Scientist: The target is the HTH deoR-type domain-containing protein from Limosilactobacillus ingluviei.

Target sequence: MSDKLLRRVVRDARLAKNEQAAWNLIERYLQQHQYLTTPEAVKLVGKSAATTRRYLNKYVALGWLAKQGGNRDRTYHLVK

Starting binder: HISKEEMRRRMLELFERTVRRLARRHGVPDAELYIRILRRPYERFIDALIRNPDAEERREDKDELFQIAYDYAAGLFLALHRELRAMQ

In silico complex, binder last:
């Protein structure tokens, strides 16, 4: 299996369009603010809380965000 | 309560079932080849997904984590299928 083929496969599997749009908003916000809370992300993304949390967990799994705190005081920040 | 290792095992079972089902639907005769190719990127993703410093504090719905894992397995399948079909 070509490494180039596999990298394309992984790249193409990462985000659907809605997930990319939400990421663009979150990334821009975090370039100007150190931390993002879940309620702020819900407002920013404009989706349900469940959908927004699913997106945030995916961005963490992709290595783009780090999270800290518990469910009550959860914050996210960009991974450098 | 499911341990991280048990969750990982179930996500790997889910991955294999998902790939085999999608292979049948898309007319891919060698689902096992797809599983071999996609397993490592899938494992990296789910290991990051279930690695949560506060996992014990509040269970997010476990169904949410499995839904994310399913979506990624399906995405990997469809992306690989598209690439291989384009080579023919």
């Amino acid at each position: 299996m070509s490494d180039k083929l596999l990298r394309r496969v992984v790249r193409d599997a990462r985000l659907a369009k809605n997930e990319q749009a939400a990421w663009n908003l979150i990334e821009r916000y975090l370039q100007q603010h150190q931390y993002l809370t879940t309620p702020e992300a819900v407002k920013l993304v404009g989706k349900s809380a469940a959908t927004t949390r699913r997106y945030l967990n995916k961005y963490v799994a992709l290595g783009w965000l780090a999270k800290q705190g518990g469910n009550r005081d959860r914050t996210y920040h960009l991974v450098k | 309560h499911i341990s991280k290792e048990e969750m990982r095992r179930r996500m790997l079972e889910l991955f294999e079932r998902t790939v085999r089902r999608l292979a049948r639907r898309h007319g891919v005769p060698d689902a096992e080849l797809y599983i071999r190719i996609l397993r490592r990127p899938y494992e990296r993703f789910i290991d990051a997904l279930i690695r949560n410093p506060d996992a014990e504090e509040r269970r997010e719905d476990k169904d949410e984590l499995f839904q994310i894992a399913y979506d990624y397995a399906a995405g990997l399948f469809l992306a690989l299928h598209r690439e291989l079909r384009a080579m023919q």

Colleague: Every structure and change in binding here is predicted, not measured.

Scientist: In the first trial, does the binder edit F45I raise, lower or preserve binding?

Colleague: It lowers predicted binding. F45, on the binder's second helix, rests against target A61 and L62, and with isoleucine no reliable complex emerges. The shorter, branched side chain may cover that hydrophobic patch poorly. The starting design remains the incumbent, our best so far.

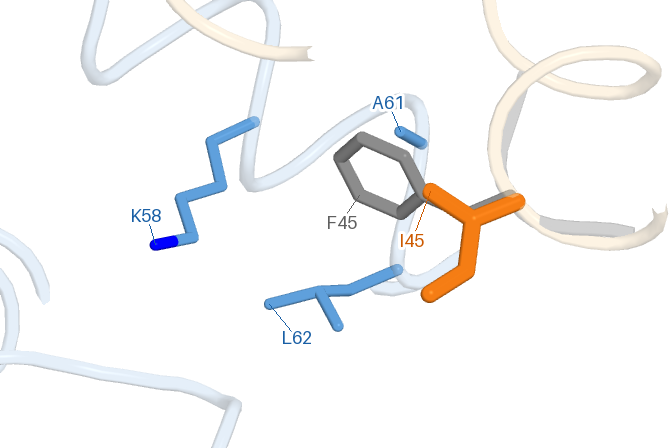
F45I beside target K58, A61 and L62, with the old side chain gray, the new one orange and target residues blue. Each close-up shows one of several predicted models, with close polar atoms joined by dashes; the description keeps to bonds found in a majority of the models.

Scientist: Is complex formation favored or disfavored by F45W?

Colleague: Disfavored, in the prediction, again without a dependable pose. Tryptophan is aromatic but bulkier, so the patch seems to need a particular shape as well as hydrophobicity.

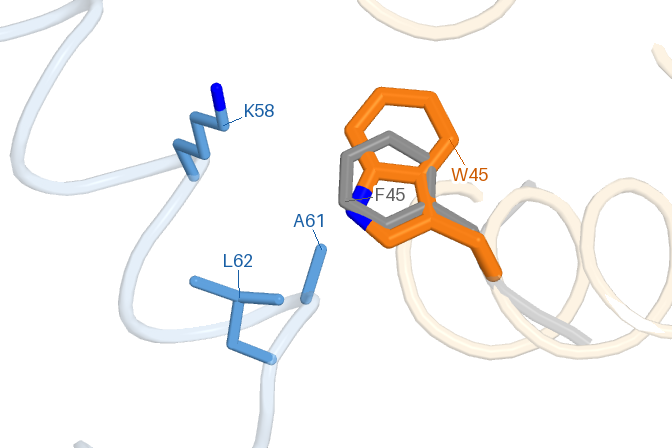
F45W overlaid on the earlier pose, near target K58, A61 and L62.

Scientist: Would E64G hurt how the binder sticks?

Colleague: Yes, it's predicted to hurt. E64, on the binder's third helix, lies against target R54 and hydrogen-bonds to its backbone. Glycine has no side chain to do this and may loosen the helix. The binder's placement becomes uncertain.

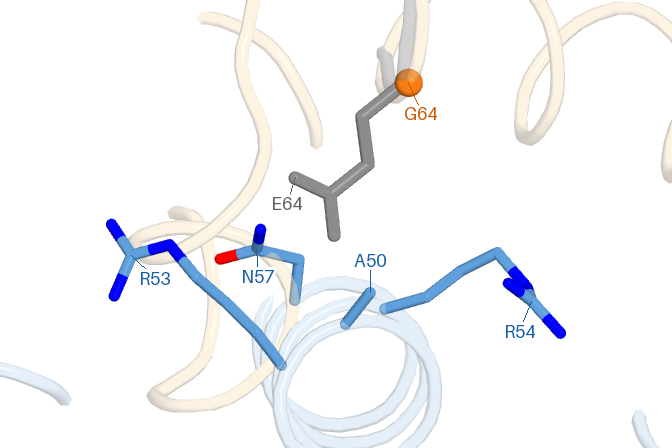
E64G overlaid on the earlier pose, near target A50, R53, R54 and N57.

Scientist: Is R59Y worth pursuing?

Colleague: Not for predicted binding, which is about unchanged. Neither side chain touches the target consistently from this third-helix position, and the edit is dropped.

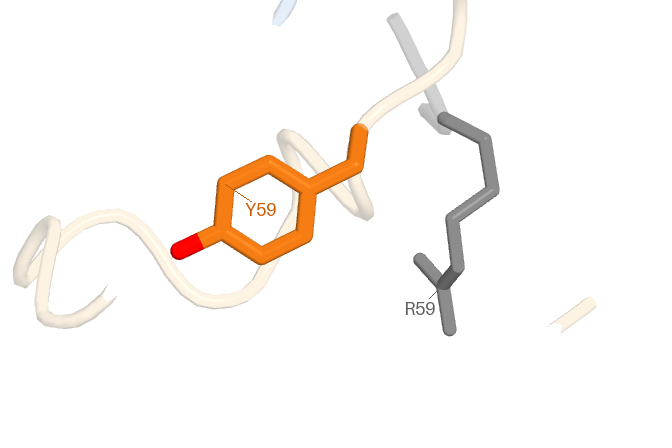
R59Y, with no target residue close enough to draw.

Scientist: What does F45Y+E64R+L80P do to the interaction?

Colleague: It loosens the modelled interaction, leaving no trustworthy pose. Tyrosine brings a hydroxyl to the hydrophobic patch, arginine puts positive charge near target R54, and helix-breaking proline replaces a leucine touching target V9. Any of these could be responsible.

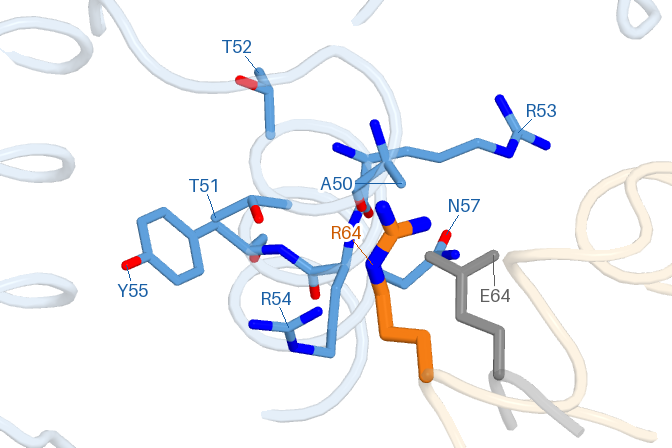
E64R overlaid on the earlier pose, near target residues including A50, R53 and R54.

Scientist: True or false: E60D would cost some binding.

Colleague: False; predicted binding is roughly retained. Neither acid makes lasting contact from the third helix. Binder N52 gains a hydrogen bond to target K67 without evident benefit, so the incumbent stays.

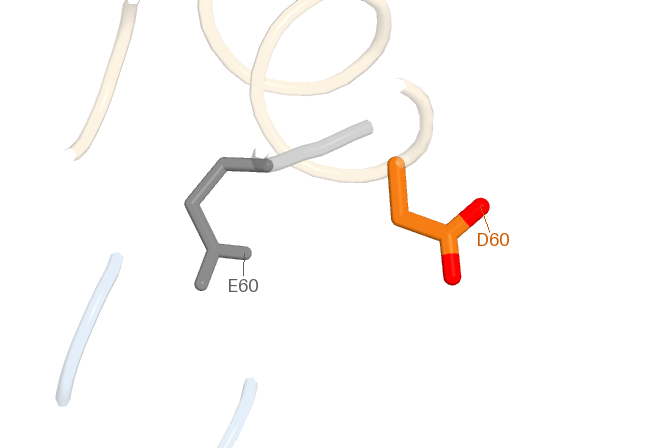
E60D, with the old binder overlaid on the new pose and no target residue close enough to draw.

Scientist: Does A79R raise, lower or preserve binding?

Colleague: It raises predicted binding. Alanine on the third helix touches only target V9. Arginine keeps that contact, extends to target D12 and A13, and hydrogen-bonds to the D12 backbone. Its long stem and polar tip plausibly suit this mixed surface. A79R joins the incumbent.

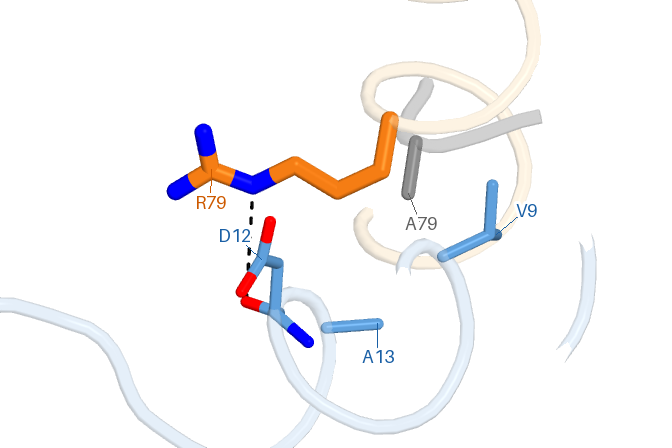
A79R beside target V9, D12 and A13.

Scientist: Is complex formation favored or disfavored by N52F+D54Q+E57T?

Colleague: Strongly disfavored, as computed, with no credible pose. In the incumbent, N52 touches target V60 and K67, loop residue D54 forms salt bridges with target K67 and R74, and E57 grazes that same arginine. Removing two acids beside a basic patch may be costly, but their effect can't be separated from the bulky phenylalanine's.

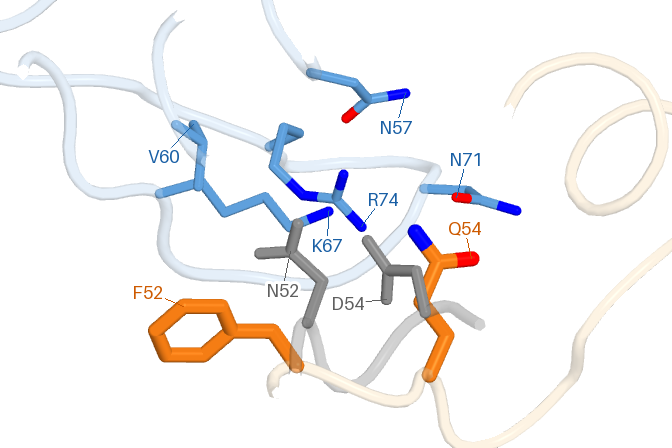
N52F+D54Q overlaid on the earlier pose, near target residues including V60, K67 and R74.

Scientist: Would Y42F hurt binding?

Colleague: Yes, it's expected to, and the pose becomes unreliable. Y42, on the binder's second helix, has no persistent target contact, so the contacts don't explain why removing its hydroxyl matters.

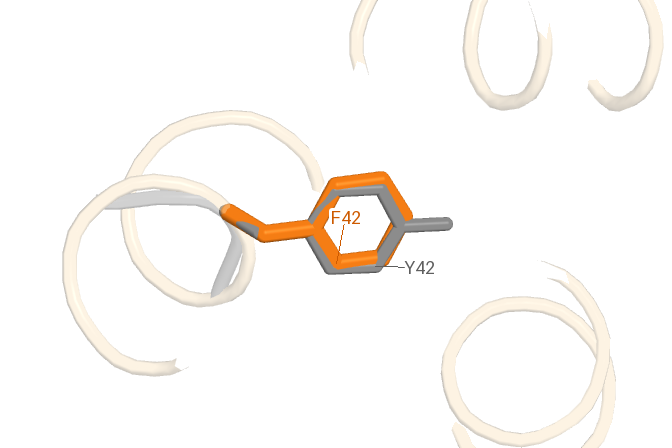
Y42F overlaid on the earlier pose, with no target residue close enough to draw.

Scientist: Is E83N worth pursuing?

Colleague: No, it's predicted to bind far worse. E83, late in the binder's third helix, touches target L5 and forms a salt bridge with target R8. Shorter, neutral asparagine yields no convincing complex. Losing the bridge probably outweighs any relief from repulsion by nearby target D12.

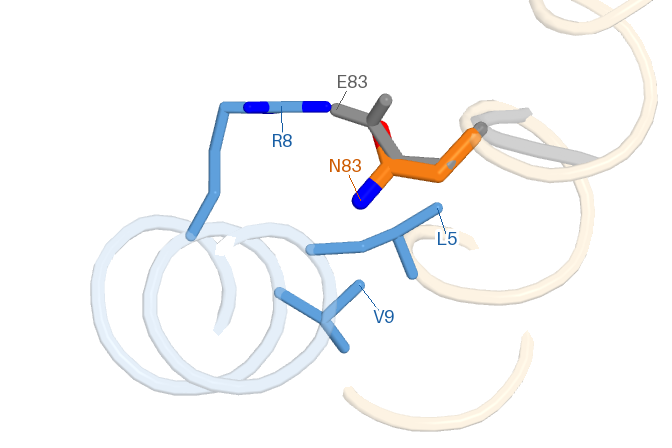
E83N overlaid on the earlier pose, near target L5, R8 and V9.

Scientist: Say what G75N does to the interaction.

Colleague: It tightens the modelled interaction. Glycine only brushes target A13, whereas asparagine sits against it and hydrogen-bonds to its backbone. Replacing glycine may also steady the third helix. Although binder E64 loses a salt bridge with target R53, G75N is carried forward.

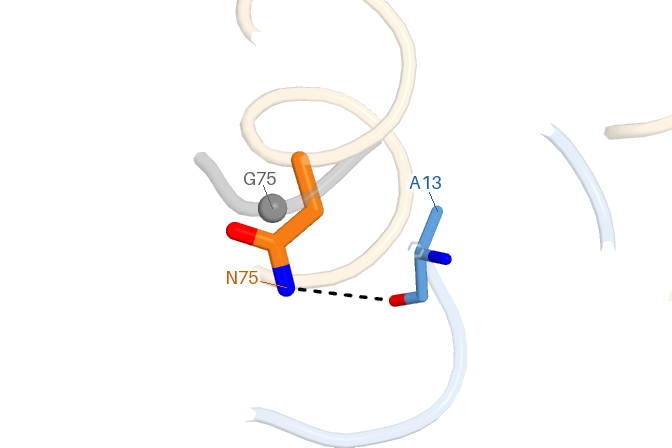
G75N beside target A13.

Scientist: True or false: N75D would cost some binding.

Colleague: True, and the predicted loss is large. Aspartate still touches target A13, but the hydrogen bond disappears and contacts shift elsewhere. Asparagine's advantage over both glycine and aspartate suggests that its amide donates a bond to the backbone carbonyl.

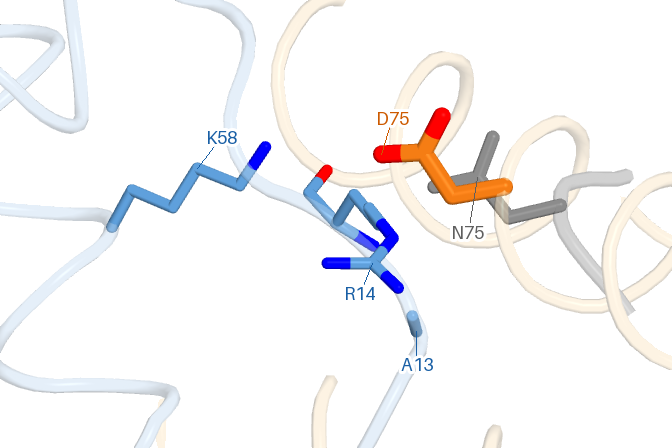
N75D near target A13, R14 and K58.

Scientist: Does I68V raise, lower or preserve binding?

Colleague: It lowers predicted binding. Isoleucine on the third helix meets target K58, while the smaller valine meets both R54 and K58. Binder P41 and F45 also gain contacts, though binder Y72 loses target R14. These shifts don't clearly explain the decline.

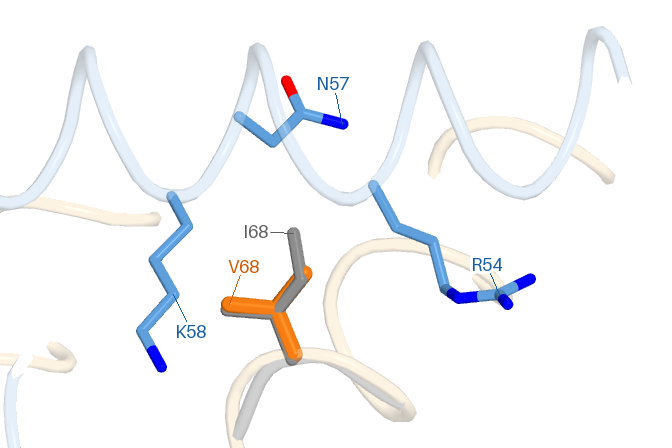
I68V near target R54, N57 and K58, with the old binder overlaid on the new pose.

Scientist: Is complex formation favored or disfavored by R58L?

Colleague: Disfavored, the prediction says. Neither residue steadily contacts the target from the third helix, and other binder residues gain contacts, so the interface offers no explanation.

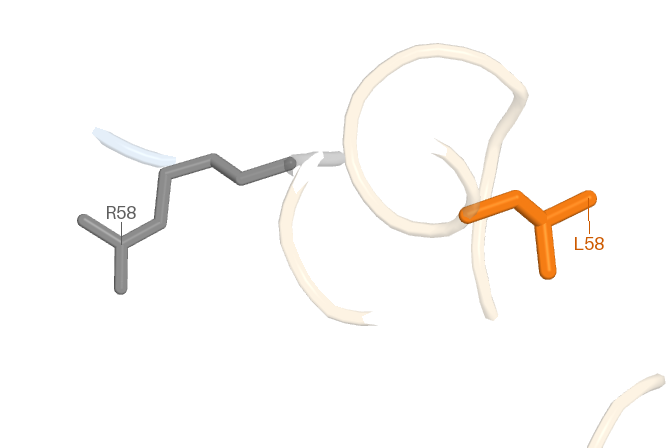
R58L, with the old binder overlaid on the new pose and no target residue close enough to draw.

Scientist: Would N52V hurt how the binder sticks?

Colleague: Yes, it's predicted to hurt badly. In this incumbent, N52 ends the second helix and hydrogen-bonds to the backbones of target V60 and A61. Valine touches target N57 and V60 and bonds through its own backbone to target K67, but that apparently can't replace the amide.

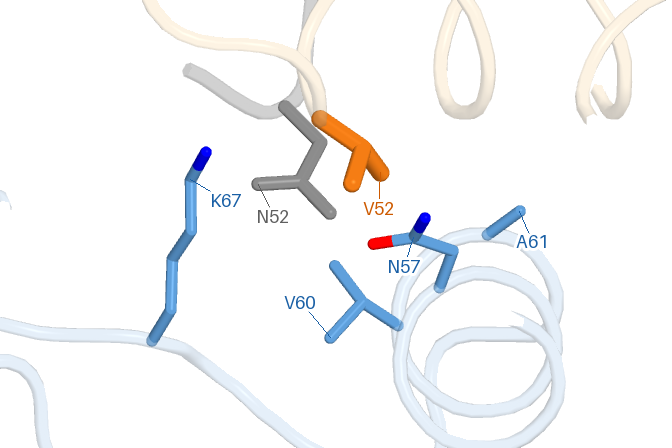
N52V near target N57, V60, A61 and K67, with the old binder overlaid on the new pose.

Scientist: Is P53A+E60Q+I68V worth pursuing?

Colleague: Yes, it's predicted to bind better and becomes the incumbent. In the binder's loop, A53 grazes target K67, where proline made no regular contact. Binder position 60 still has no steady partner, and V68 again meets target R54 and K58. Elsewhere, binder F45 and A48 gain contacts while Y72 and L80 lose some. Since I68V alone fares worse, the gain seems to depend on one or both companions, but neither is isolated.

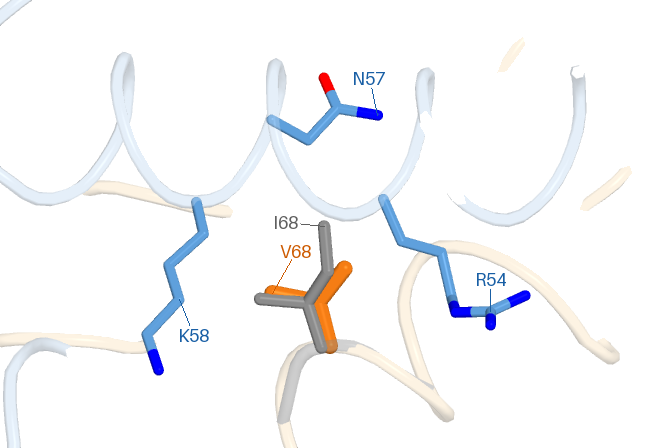
I68V near target R54, N57 and K58, with the old binder overlaid on the new pose.

Scientist: What does D61Y do to the interaction?

Colleague: It tightens the modelled interaction greatly and is kept. Aspartate on the third helix has no stable partner, whereas tyrosine lies against target R53 and N71. Aromatic rings pair well with arginine and amide groups, which may explain the gain. Binder E64 also picks up target A50, although binder D54 loses its salt bridge to target R74 and binder L65 leaves target N57.

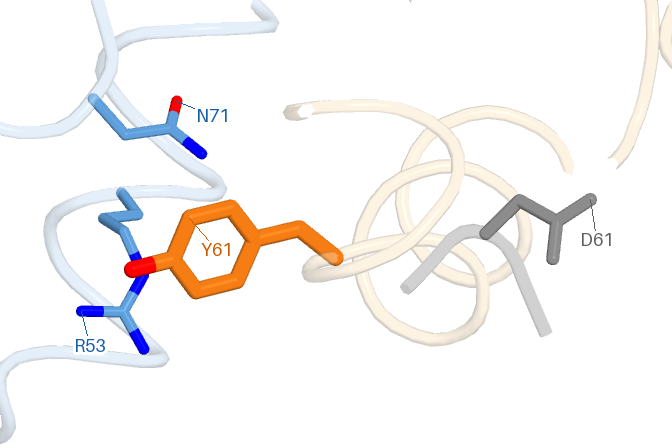
D61Y beside target R53 and N71, with the old binder overlaid on the new pose.

Scientist: Which design is best overall?

Colleague: The one carrying P53A+E60Q+D61Y+I68V+G75N+A79R. It's predicted to bind far better than the start, with a confidently modelled interface.

Final binder: HISKEEMRRRMLELFERTVRRLARRHGVPDAELYIRILRRPYERFIDALIRNADAEERRQYKDELFQVAYDYAANLFLRLHRELRAMQ

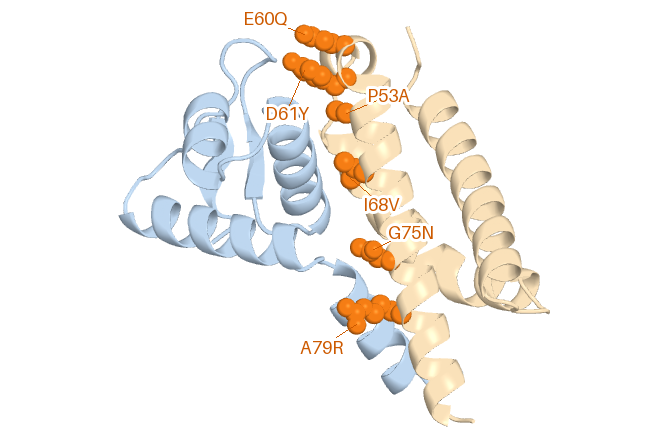
The final complex, with the target pale blue, the binder pale orange and side chains that differ from the start as orange spheres.

Scientist: So what does this target want from a binder?

Colleague: Along the target's N-terminal helix, the predictions favor side chains that both pack and hydrogen-bond to its backbone, as binder N75 and R79 do. Beside them, binder L76 and L80 cover target V9, V10 and A13, and an acid at binder position 83 pairs with target R8.

Around target V60, A61 and L62, they favor phenylalanine at binder position 45 and asparagine at 52. Near target R53 and R54, they favor an aromatic ring at binder position 61 and glutamate at 64. Binder E57 supplies an acid for target K67 and R74, though it is never edited alone.

The predictions argue against resizing binder F45, putting glycine at 64, replacing N52 with valine or N75 with aspartate, and swapping E83 for a short neutral residue. They also favor keeping binder Y42 and R58, so a residue without steady target contact isn't necessarily free to change.